# Editing a minibinder against a RidA family protein

The target is a RidA family protein from Pseudomonadota.

Target sequence: MTTYKTYKPEGVSDPYGSYVHGIEPPIGSRMVFLSGQIPVAPDGTVPDTMEEQAAICWQNIEAILKAAGLGIENIVRTTQYLTDASKYPEANAVRAKYLGDHRTASVSITVPGLIEPNWMIEIDAIAAAPE

Starting binder sequence: SKLKYYEVFKFKNDKGQIVKVLVASEPEMRYFAVYKDGGEEVEIELTKEEFIKLWYEGPSNYINDIRNR

This is the structural model for those sequences.
Amino acid sequence: MTTYKTYKPEGVSDPYGSYVHGIEPPIGSRMVFLSGQIPVAPDGTVPDTMEEQAAICWQNIEAILKAAGLGIENIVRTTQYLTDASKYPEANAVRAKYLGDHRTASVSITVPGLIEPNWMIEIDAIAAAPE
Amino acid sequence: SKLKYYEVFKFKNDKGQIVKVLVASEPEMRYFAVYKDGGEEVEIELTKEEFIKLWYEGPSNYINDIRNR
Repeated sequence: MTTYKTYKPEGVSDPYGSYVHGIEPPIGSRMVFLSGQIPVAPDGTVPDTMEEQAAICWQNIEAILKAAGLGIENIVRTTQYLTDASKYPEANAVRAKYLGDHRTASVSITVPGLIEPNWMIEIDAIAAAPE
Repeated sequence: SKLKYYEVFKFKNDKGQIVKVLVASEPEMRYFAVYKDGGEEVEIELTKEEFIKLWYEGPSNYINDIRNR
């Protein structure tokens, strides 16, 4: 369940995936902008599958949020950059697992490549905390 | 620990039923489709290939092919 106000405007098709068309944190919220997370494990390895790479990106996001005193429920925006559009379902299944019942505004886009050729995905996020 | 489902997407099939496509991740990623048919809840475990195809073809008759396989 998403705790921030969300918008479901008439005349716009329902979201296809686990996102909302708009989300509004309370006025005066503390904003935290996360750098794009790359699919490099803490030991420096990059797994071979989209599921494993996306999980690393989300685990990194969780760790950064925790360092800021926040959690997944504070995310208001995510952007996923994929190198292969045929892998969207796998990436979005992992996102659904990590977001749980929480919904964000989201963009997923296919790009020609990431900094390293074996990276299949990079994910950034914006979080907000009402204080 | 118990299996927890997370909704990945949903669509309306050609019978007007809302089909929810779910993932569960312990110990591995497993995929399910859930909908009501005549007041009964139908749950079908999907292969990864079936999950991917439902993502792209949603409102088609493909869910019926899976159920009857």

All structures and binding outcomes here are computed predictions, and none has been measured.

## The binder's sheet, loop and helix

How does p.Glu28Lys compare with the parent, the best design so far?

Prediction: The mutant ranks about the same, so the parent stays. Neither side chain makes lasting contact with the target from this binder loop, which probably explains why the charge reversal matters little.

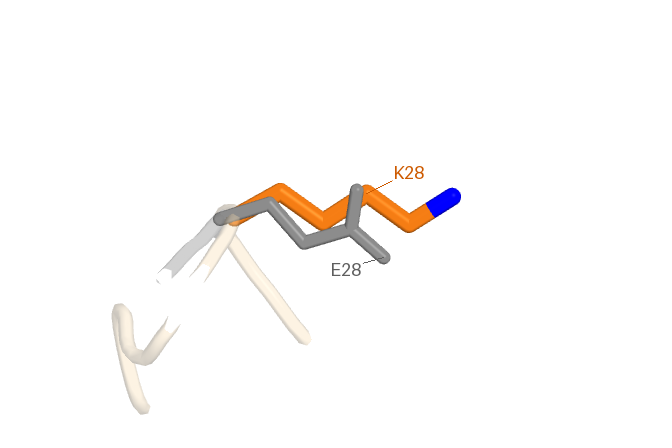
The site of p.Glu28Lys, with no target residue near enough to draw; close-ups show old side chains in gray, new ones in orange and target residues in blue. Each close-up shows one of several predicted models, with close polar atoms joined by dashes; some don't hold up in repeat predictions, and the text doesn't count them.

What does p.Lys53Glu do in the binder's helix?

Prediction: Computed binding is essentially unchanged, and the edit is not kept. Neither lysine nor glutamate engages the target here.

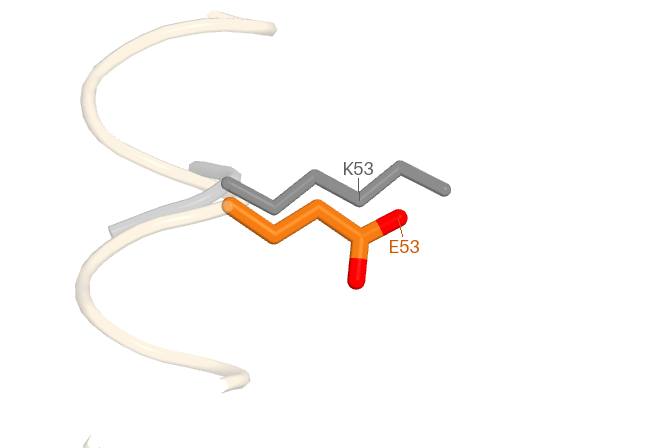
The site of p.Lys53Glu, with no target residue close enough to show.

How does p.Phe9Val + p.Val23Ile + p.Lys48Tyr + p.Ile52Thr fare?

Prediction: This mutant ranks far worse and is dropped. In the parent, binder Lys48 forms salt bridges with target Glu51 and Glu90, while binder Ile52 rests against target Pro89 and Glu90. Binder Val23 meets target Ala93, and binder Phe9 grazes target Tyr16 and Gly17. Losing the positive charge beside the glutamates is a plausible cost, but the mutant cannot be placed reliably on the target, and no edit can be singled out.

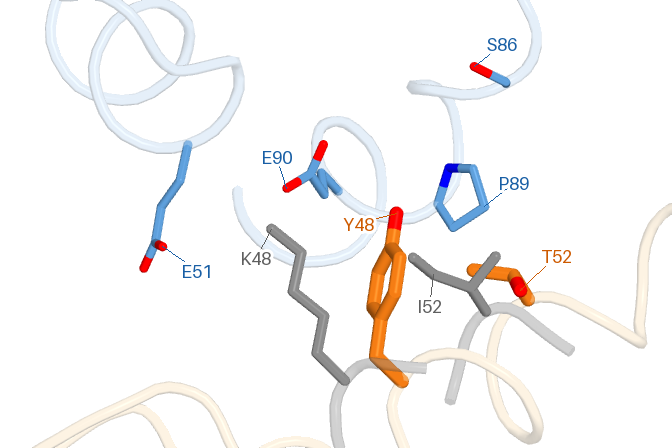
Edits p.Lys48Tyr + p.Ile52Thr with target Glu51, Ser86, Pro89 and Glu90.

Does p.Tyr6Phe, in the binder's first strand, change anything?

Prediction: It ranks level with the parent, which stays. Both rings lie against target Ala96, Lys97 and Gly100, suggesting that the tyrosine hydroxyl is dispensable.

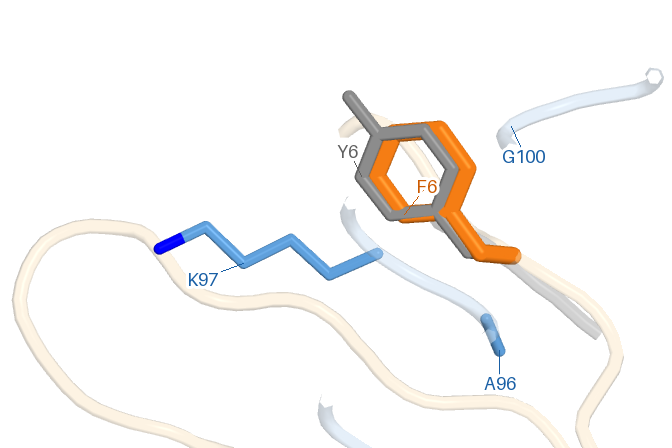
Edit p.Tyr6Phe with target Ala96, Lys97 and Gly100.

## Around target Tyr16 and Ala93

What follows from p.Pro59Leu in the binder's helix?

Prediction: Computed binding goes up sharply, and this mutant becomes the parent. Proline has no lasting target contact, whereas leucine nestles against target Tyr16 and hydrogen-bonds to it through its backbone. Replacing proline frees a backbone NH and may relax the helix, and the nonpolar side chain likely suits the aromatic ring.

The binder's sheet also shifts its contacts. Binder Tyr6 trades target Ala96 for Asp101, binder Val23 moves from target Ala93 to Ala96 and Lys97, and binder Ser25 eases away from target Lys97.

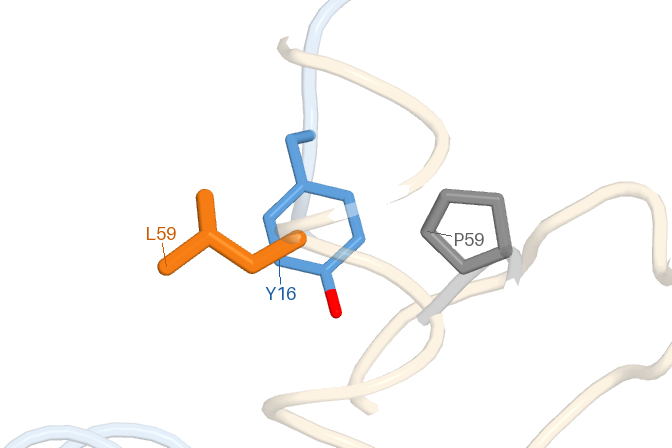
Edit p.Pro59Leu with target Tyr16, the old binder overlaid on the new pose.

How does p.Tyr31Phe, in the binder's third strand, compare?

Prediction: The ranking hardly moves, so the edit is left behind. Either ring covers target Ala93, whose methyl group offers a hydroxyl no partner.

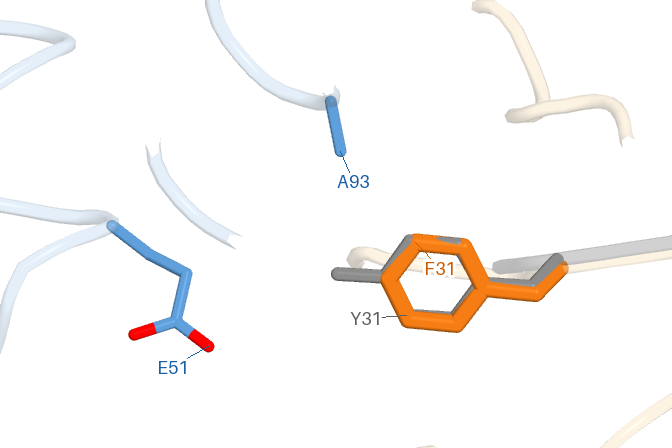
Edit p.Tyr31Phe with target Glu51 and Ala93.

What is the effect of p.Tyr6Phe + p.Gly58Lys + p.Leu59Lys + p.Tyr62Val?

Prediction: The mutant is predicted to bind far worse and is discarded. Binder Lys58 gains a hydrogen bond to target Tyr16, but Lys59 loses leucine's contacts with that residue. Binder Val62 gives up tyrosine's contacts with target Ser13 and Tyr16 and its hydrogen bond to the Asp14 backbone. Binder Phe9 also leaves target Tyr16, and binder Trp55 loses its backbone hydrogen bond to it.

Binder Phe6 stays against the target, so the loosened hold around target Tyr16 is the likelier cause, though the edits cannot be separated.

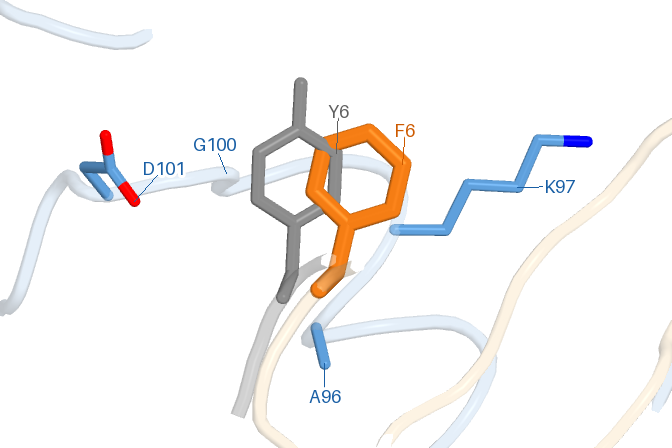
Edit p.Tyr6Phe with target Ala96, Lys97, Gly100 and Asp101.

What about p.Tyr62Asn alone?

Prediction: Computed binding drops steeply, and the parent stays. Binder Tyr62 lies against target Ser13 and Tyr16 and hydrogen-bonds to the Asp14 backbone, while asparagine only skims Asp14 and Tyr16. Farther off, the bond between the backbones of binder Val8 and target Ser18 disappears. Asparagine can form hydrogen bonds, but apparently lacks the reach and broad ring surface that this target loop calls for.

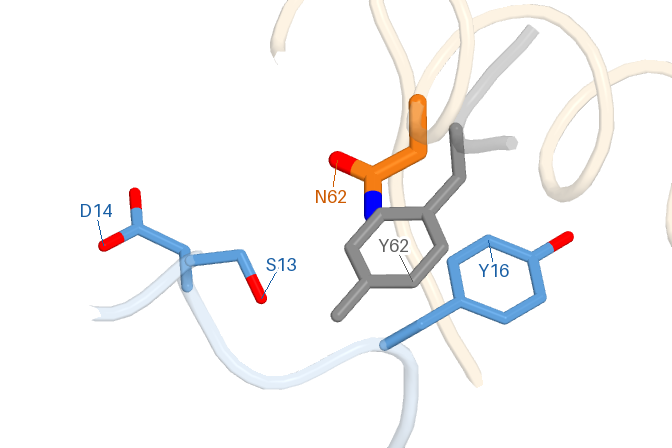
Edit p.Tyr62Asn with target Ser13, Asp14 and Tyr16.

## The target surface from Pro89 to Asp101

How does p.Leu3Pro + p.Tyr6Phe + p.Ala24Ser + p.Lys53Glu rank?

Prediction: It ranks better, and all four edits pass into the new parent. The contacts do not explain the gain. Binder positions 3 and 53 remain off the target, Ser24 brushes target Lys97 as alanine did, and Phe6 keeps tyrosine's contacts with target Lys97, Gly100 and Asp101. The edits at 6 and 53 were each neutral in the starting design, but that does not establish which change helps here.

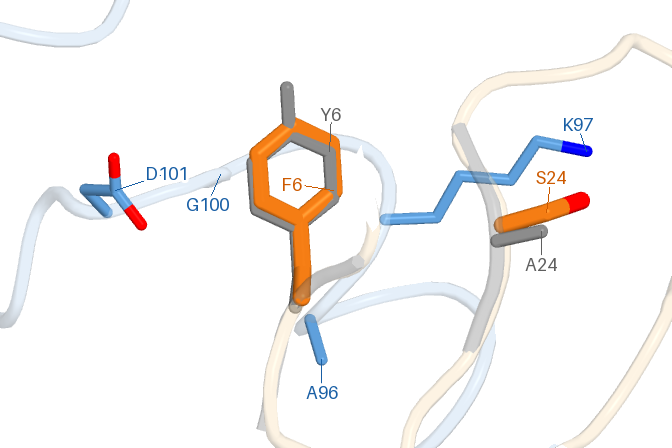
Edits p.Tyr6Phe + p.Ala24Ser with target Ala96, Lys97, Gly100 and Asp101.

What happens with p.Phe6Ser + p.Glu26Asp + p.Met29Leu + p.Phe51Leu?

Prediction: The mutant ranks far worse and is set aside. All four binder positions touch the target in the parent. Phe6 covers target Lys97, Gly100 and Asp101, and the Glu26 backbone hydrogen-bonds to target Lys97. Met29 spans target Glu51, Ala93, Val94 and Lys97, and Phe51 sits on target Pro89 and Ala93. Removing two rings and swapping flexible methionine for branched leucine could spoil this fit, but the mutant's modelled position is too uncertain to tell.

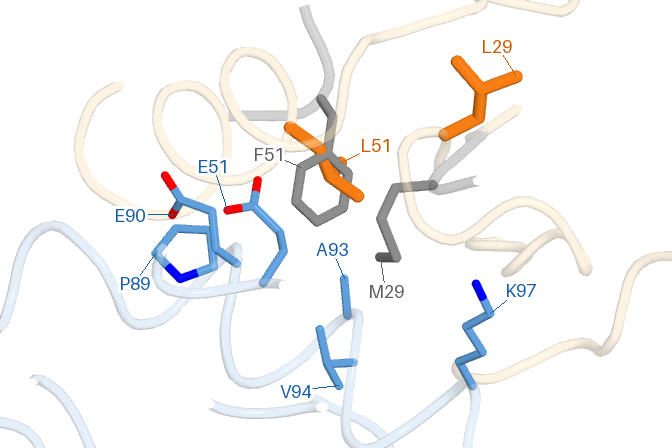
Edits p.Met29Leu + p.Phe51Leu, overlaid on the parent's pose, with target Glu51, Pro89, Glu90, Ala93, Val94 and Lys97.

How does p.Glu28Lys behave in this parent?

Prediction: Computed binding holds steady, and the edit is not adopted. Both side chains have only glancing contact with target Lys97, so their charge seems unimportant. Binder Met29 loses contact with that lysine at no evident cost.

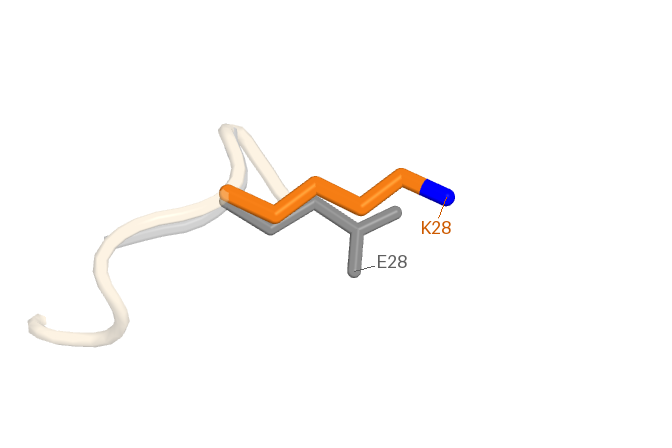
The site of p.Glu28Lys, where no target residue is near enough to appear.

Where does p.Pro27Asp + p.Ile52Lys + p.Gly58Tyr + p.Ile66Thr land?

Prediction: It ranks far worse than the parent, which is retained. Several new contacts do form. Binder Lys52 makes a salt bridge with target Glu90 and a hydrogen bond to the Ser86 backbone, while binder Tyr58 leans on target Tyr16 and bonds to the Gly17 backbone. Binder Asp27 preserves the backbone bond to target Lys97.

However, binder Lys52 also approaches the like charge of target Lys87, and binder Thr66 largely gives up isoleucine's contact with target Ser13. Binder Glu7 and Val8 lose backbone hydrogen bonds to target Ser18, and binder Phe6 leaves target Asp101. Together these costs may outweigh the additions.

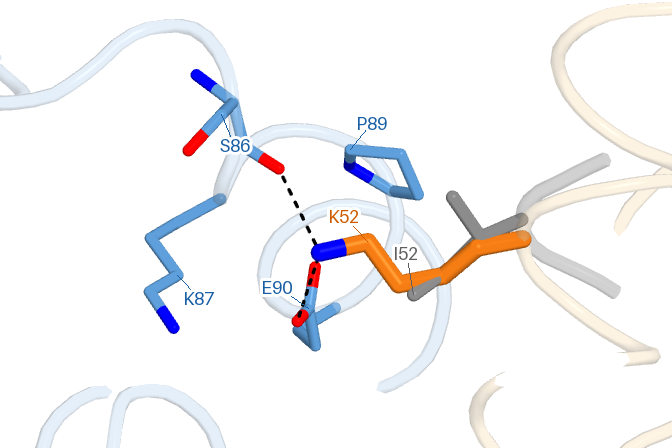
Edit p.Ile52Lys with target Ser86, Lys87, Pro89 and Glu90.

What comes of p.Val23Ser + p.Glu26Thr + p.Phe51Ile + p.Gly58Arg?

Prediction: Computed binding falls a long way, and nothing is carried forward. No dependable bound arrangement emerges, so any explanation rests on the parent. There, binder Val23 fits against target Ala96 and Lys97, and binder Phe51 covers target Pro89 and Ala93. Polar serine and smaller isoleucine may serve those surfaces poorly. The other edits, at a backbone contact with target Lys97 and beside target Tyr16, could also contribute.

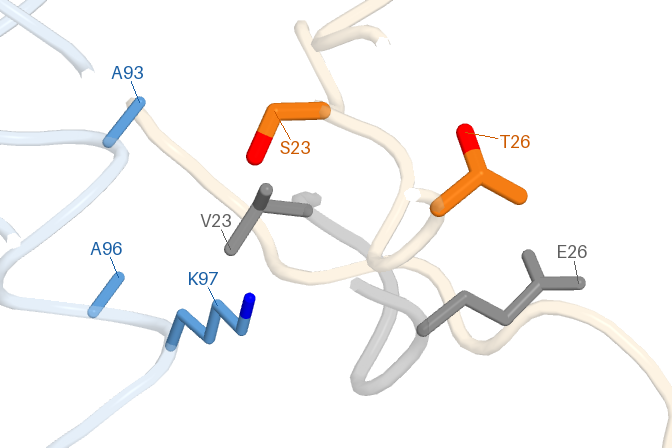
Edits p.Val23Ser + p.Glu26Thr with target Ala93, Ala96 and Lys97.

## The binder's strands and the edges of the interface

Does p.Ile18Leu, in the binder's second strand, matter?

Prediction: The two designs rank alike, and the parent stays. Neither isomer has a persistent contact with the target.

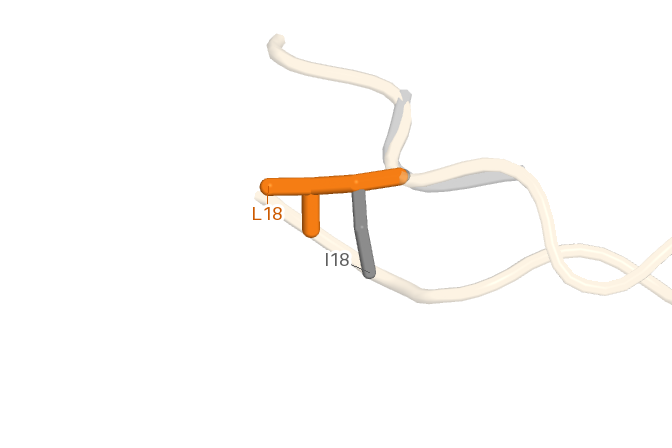
The site of p.Ile18Leu, with no target residue within drawing range.

How does p.Glu7Lys + p.Ser25Asp + p.Leu59Met + p.Tyr62Phe compare?

Prediction: This mutant is predicted to bind worse and is not kept. Binder Lys7 retains the backbone bond to target Ser18, Asp25 grazes target Lys97 as serine did, and Met59 reproduces leucine's contacts with target Tyr16. Binder Phe62 lies against target Ser13 and Tyr16 but, lacking a hydroxyl, loses the bond to the Asp14 backbone. Binder Pro27 also loses its backbone bond to target Lys97. The missing hydroxyl is a reasonable suspect, though it is not tested alone.

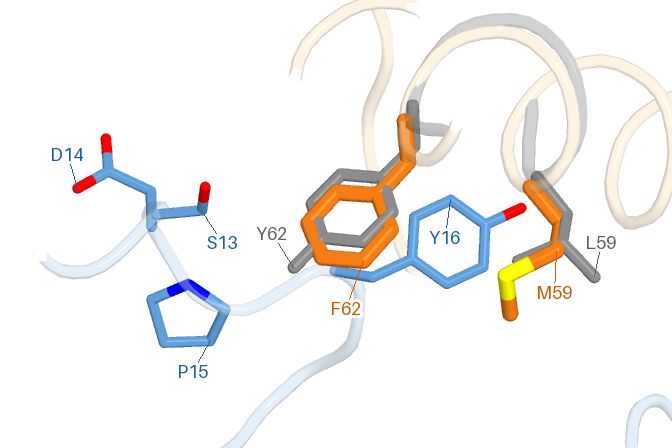
Edits p.Tyr62Phe + p.Leu59Met with target Ser13, Asp14, Pro15 and Tyr16.

What does p.Glu40Lys do in the binder's fourth strand?

Prediction: Computed binding shows no real change, so the parent remains. Neither residue engages the target, and binder Met29 again slips off target Lys97 without apparent penalty.

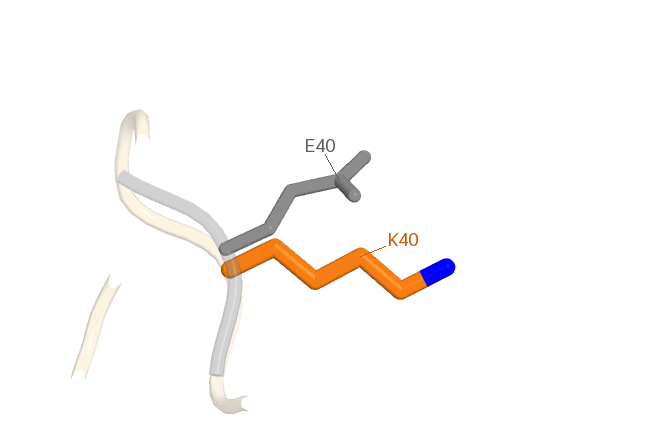
The site of p.Glu40Lys, with no target residue close enough to include.

How does p.Val23Leu, in the binder's second strand, fare?

Prediction: It ranks far worse and is rejected. Valine contacts target Ala96 and Lys97, but leucine keeps only Lys97. Binder Glu26 and Pro27 lose their backbone bonds to that lysine, and binder Phe6 leaves target Asp101. Closer contacts from binder Ser25 to target Lys97 and binder Ile52 to target Pro89 do not appear to compensate. The longer side chain probably disturbs how the sheet and adjoining loop sit on the target helix.

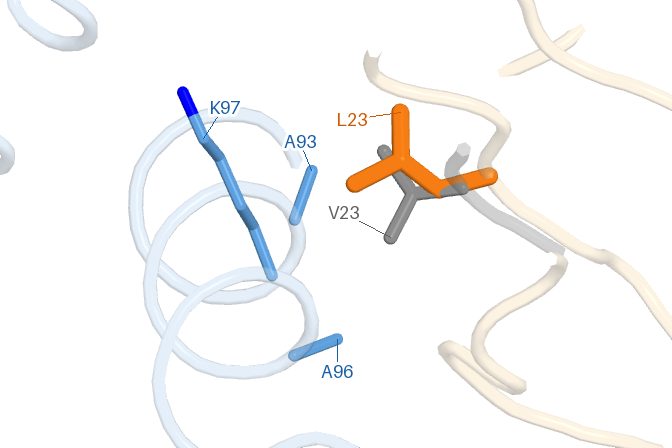
Edit p.Val23Leu with target Ala93, Ala96 and Lys97.

## The whole interface

The best design carries p.Leu3Pro + p.Tyr6Phe + p.Ala24Ser + p.Lys53Glu + p.Pro59Leu. It ranks far better than the start, and its interface is modelled with confidence.

Final binder sequence: SKPKYFEVFKFKNDKGQIVKVLVSSEPEMRYFAVYKDGGEEVEIELTKEEFIELWYEGLSNYINDIRNR

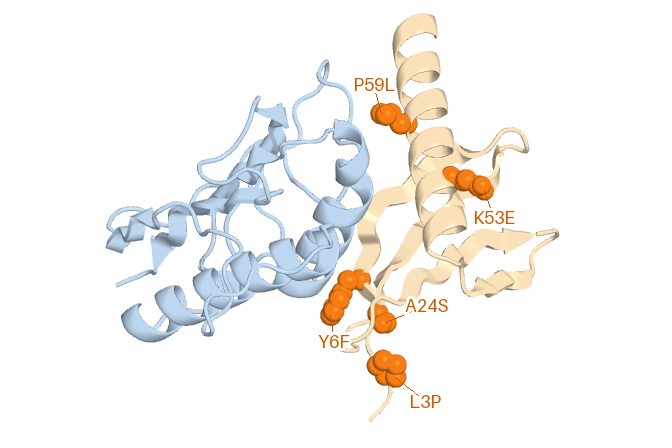
The final complex, with the target in pale blue, the binder in pale orange and side chains that differ from the start as orange spheres.

At the target loop from Ser13 to Ser18, the predictions favor nonpolar and aromatic side chains around Tyr16, backed by hydrogen bonds. The clearest evidence is for leucine over proline at binder position 59, and for tyrosine at 62, which reaches the target Asp14 backbone. Binder Phe9 and Trp55 also meet target Tyr16, while the backbones of binder Glu7 and Val8 hold target Ser18.

Along the target surface from Pro89 to Asp101, the predictions favor compact valine at binder position 23 and accept either tyrosine or phenylalanine at 6 and 31. Binder Met29, Phe51 and Trp55 supply nonpolar cover, Lys48 pairs with target Glu51 and Glu90, and the backbone at binder 26 and 27 holds target Lys97. These look worth preserving, although none is tested alone.

The predictions argue against shrinking binder Tyr62, lengthening binder Val23, or adding contacts at the expense of the backbone bonds to target Ser18. Single charge reversals at binder positions 28, 40 and 53 leave computed binding about where it was.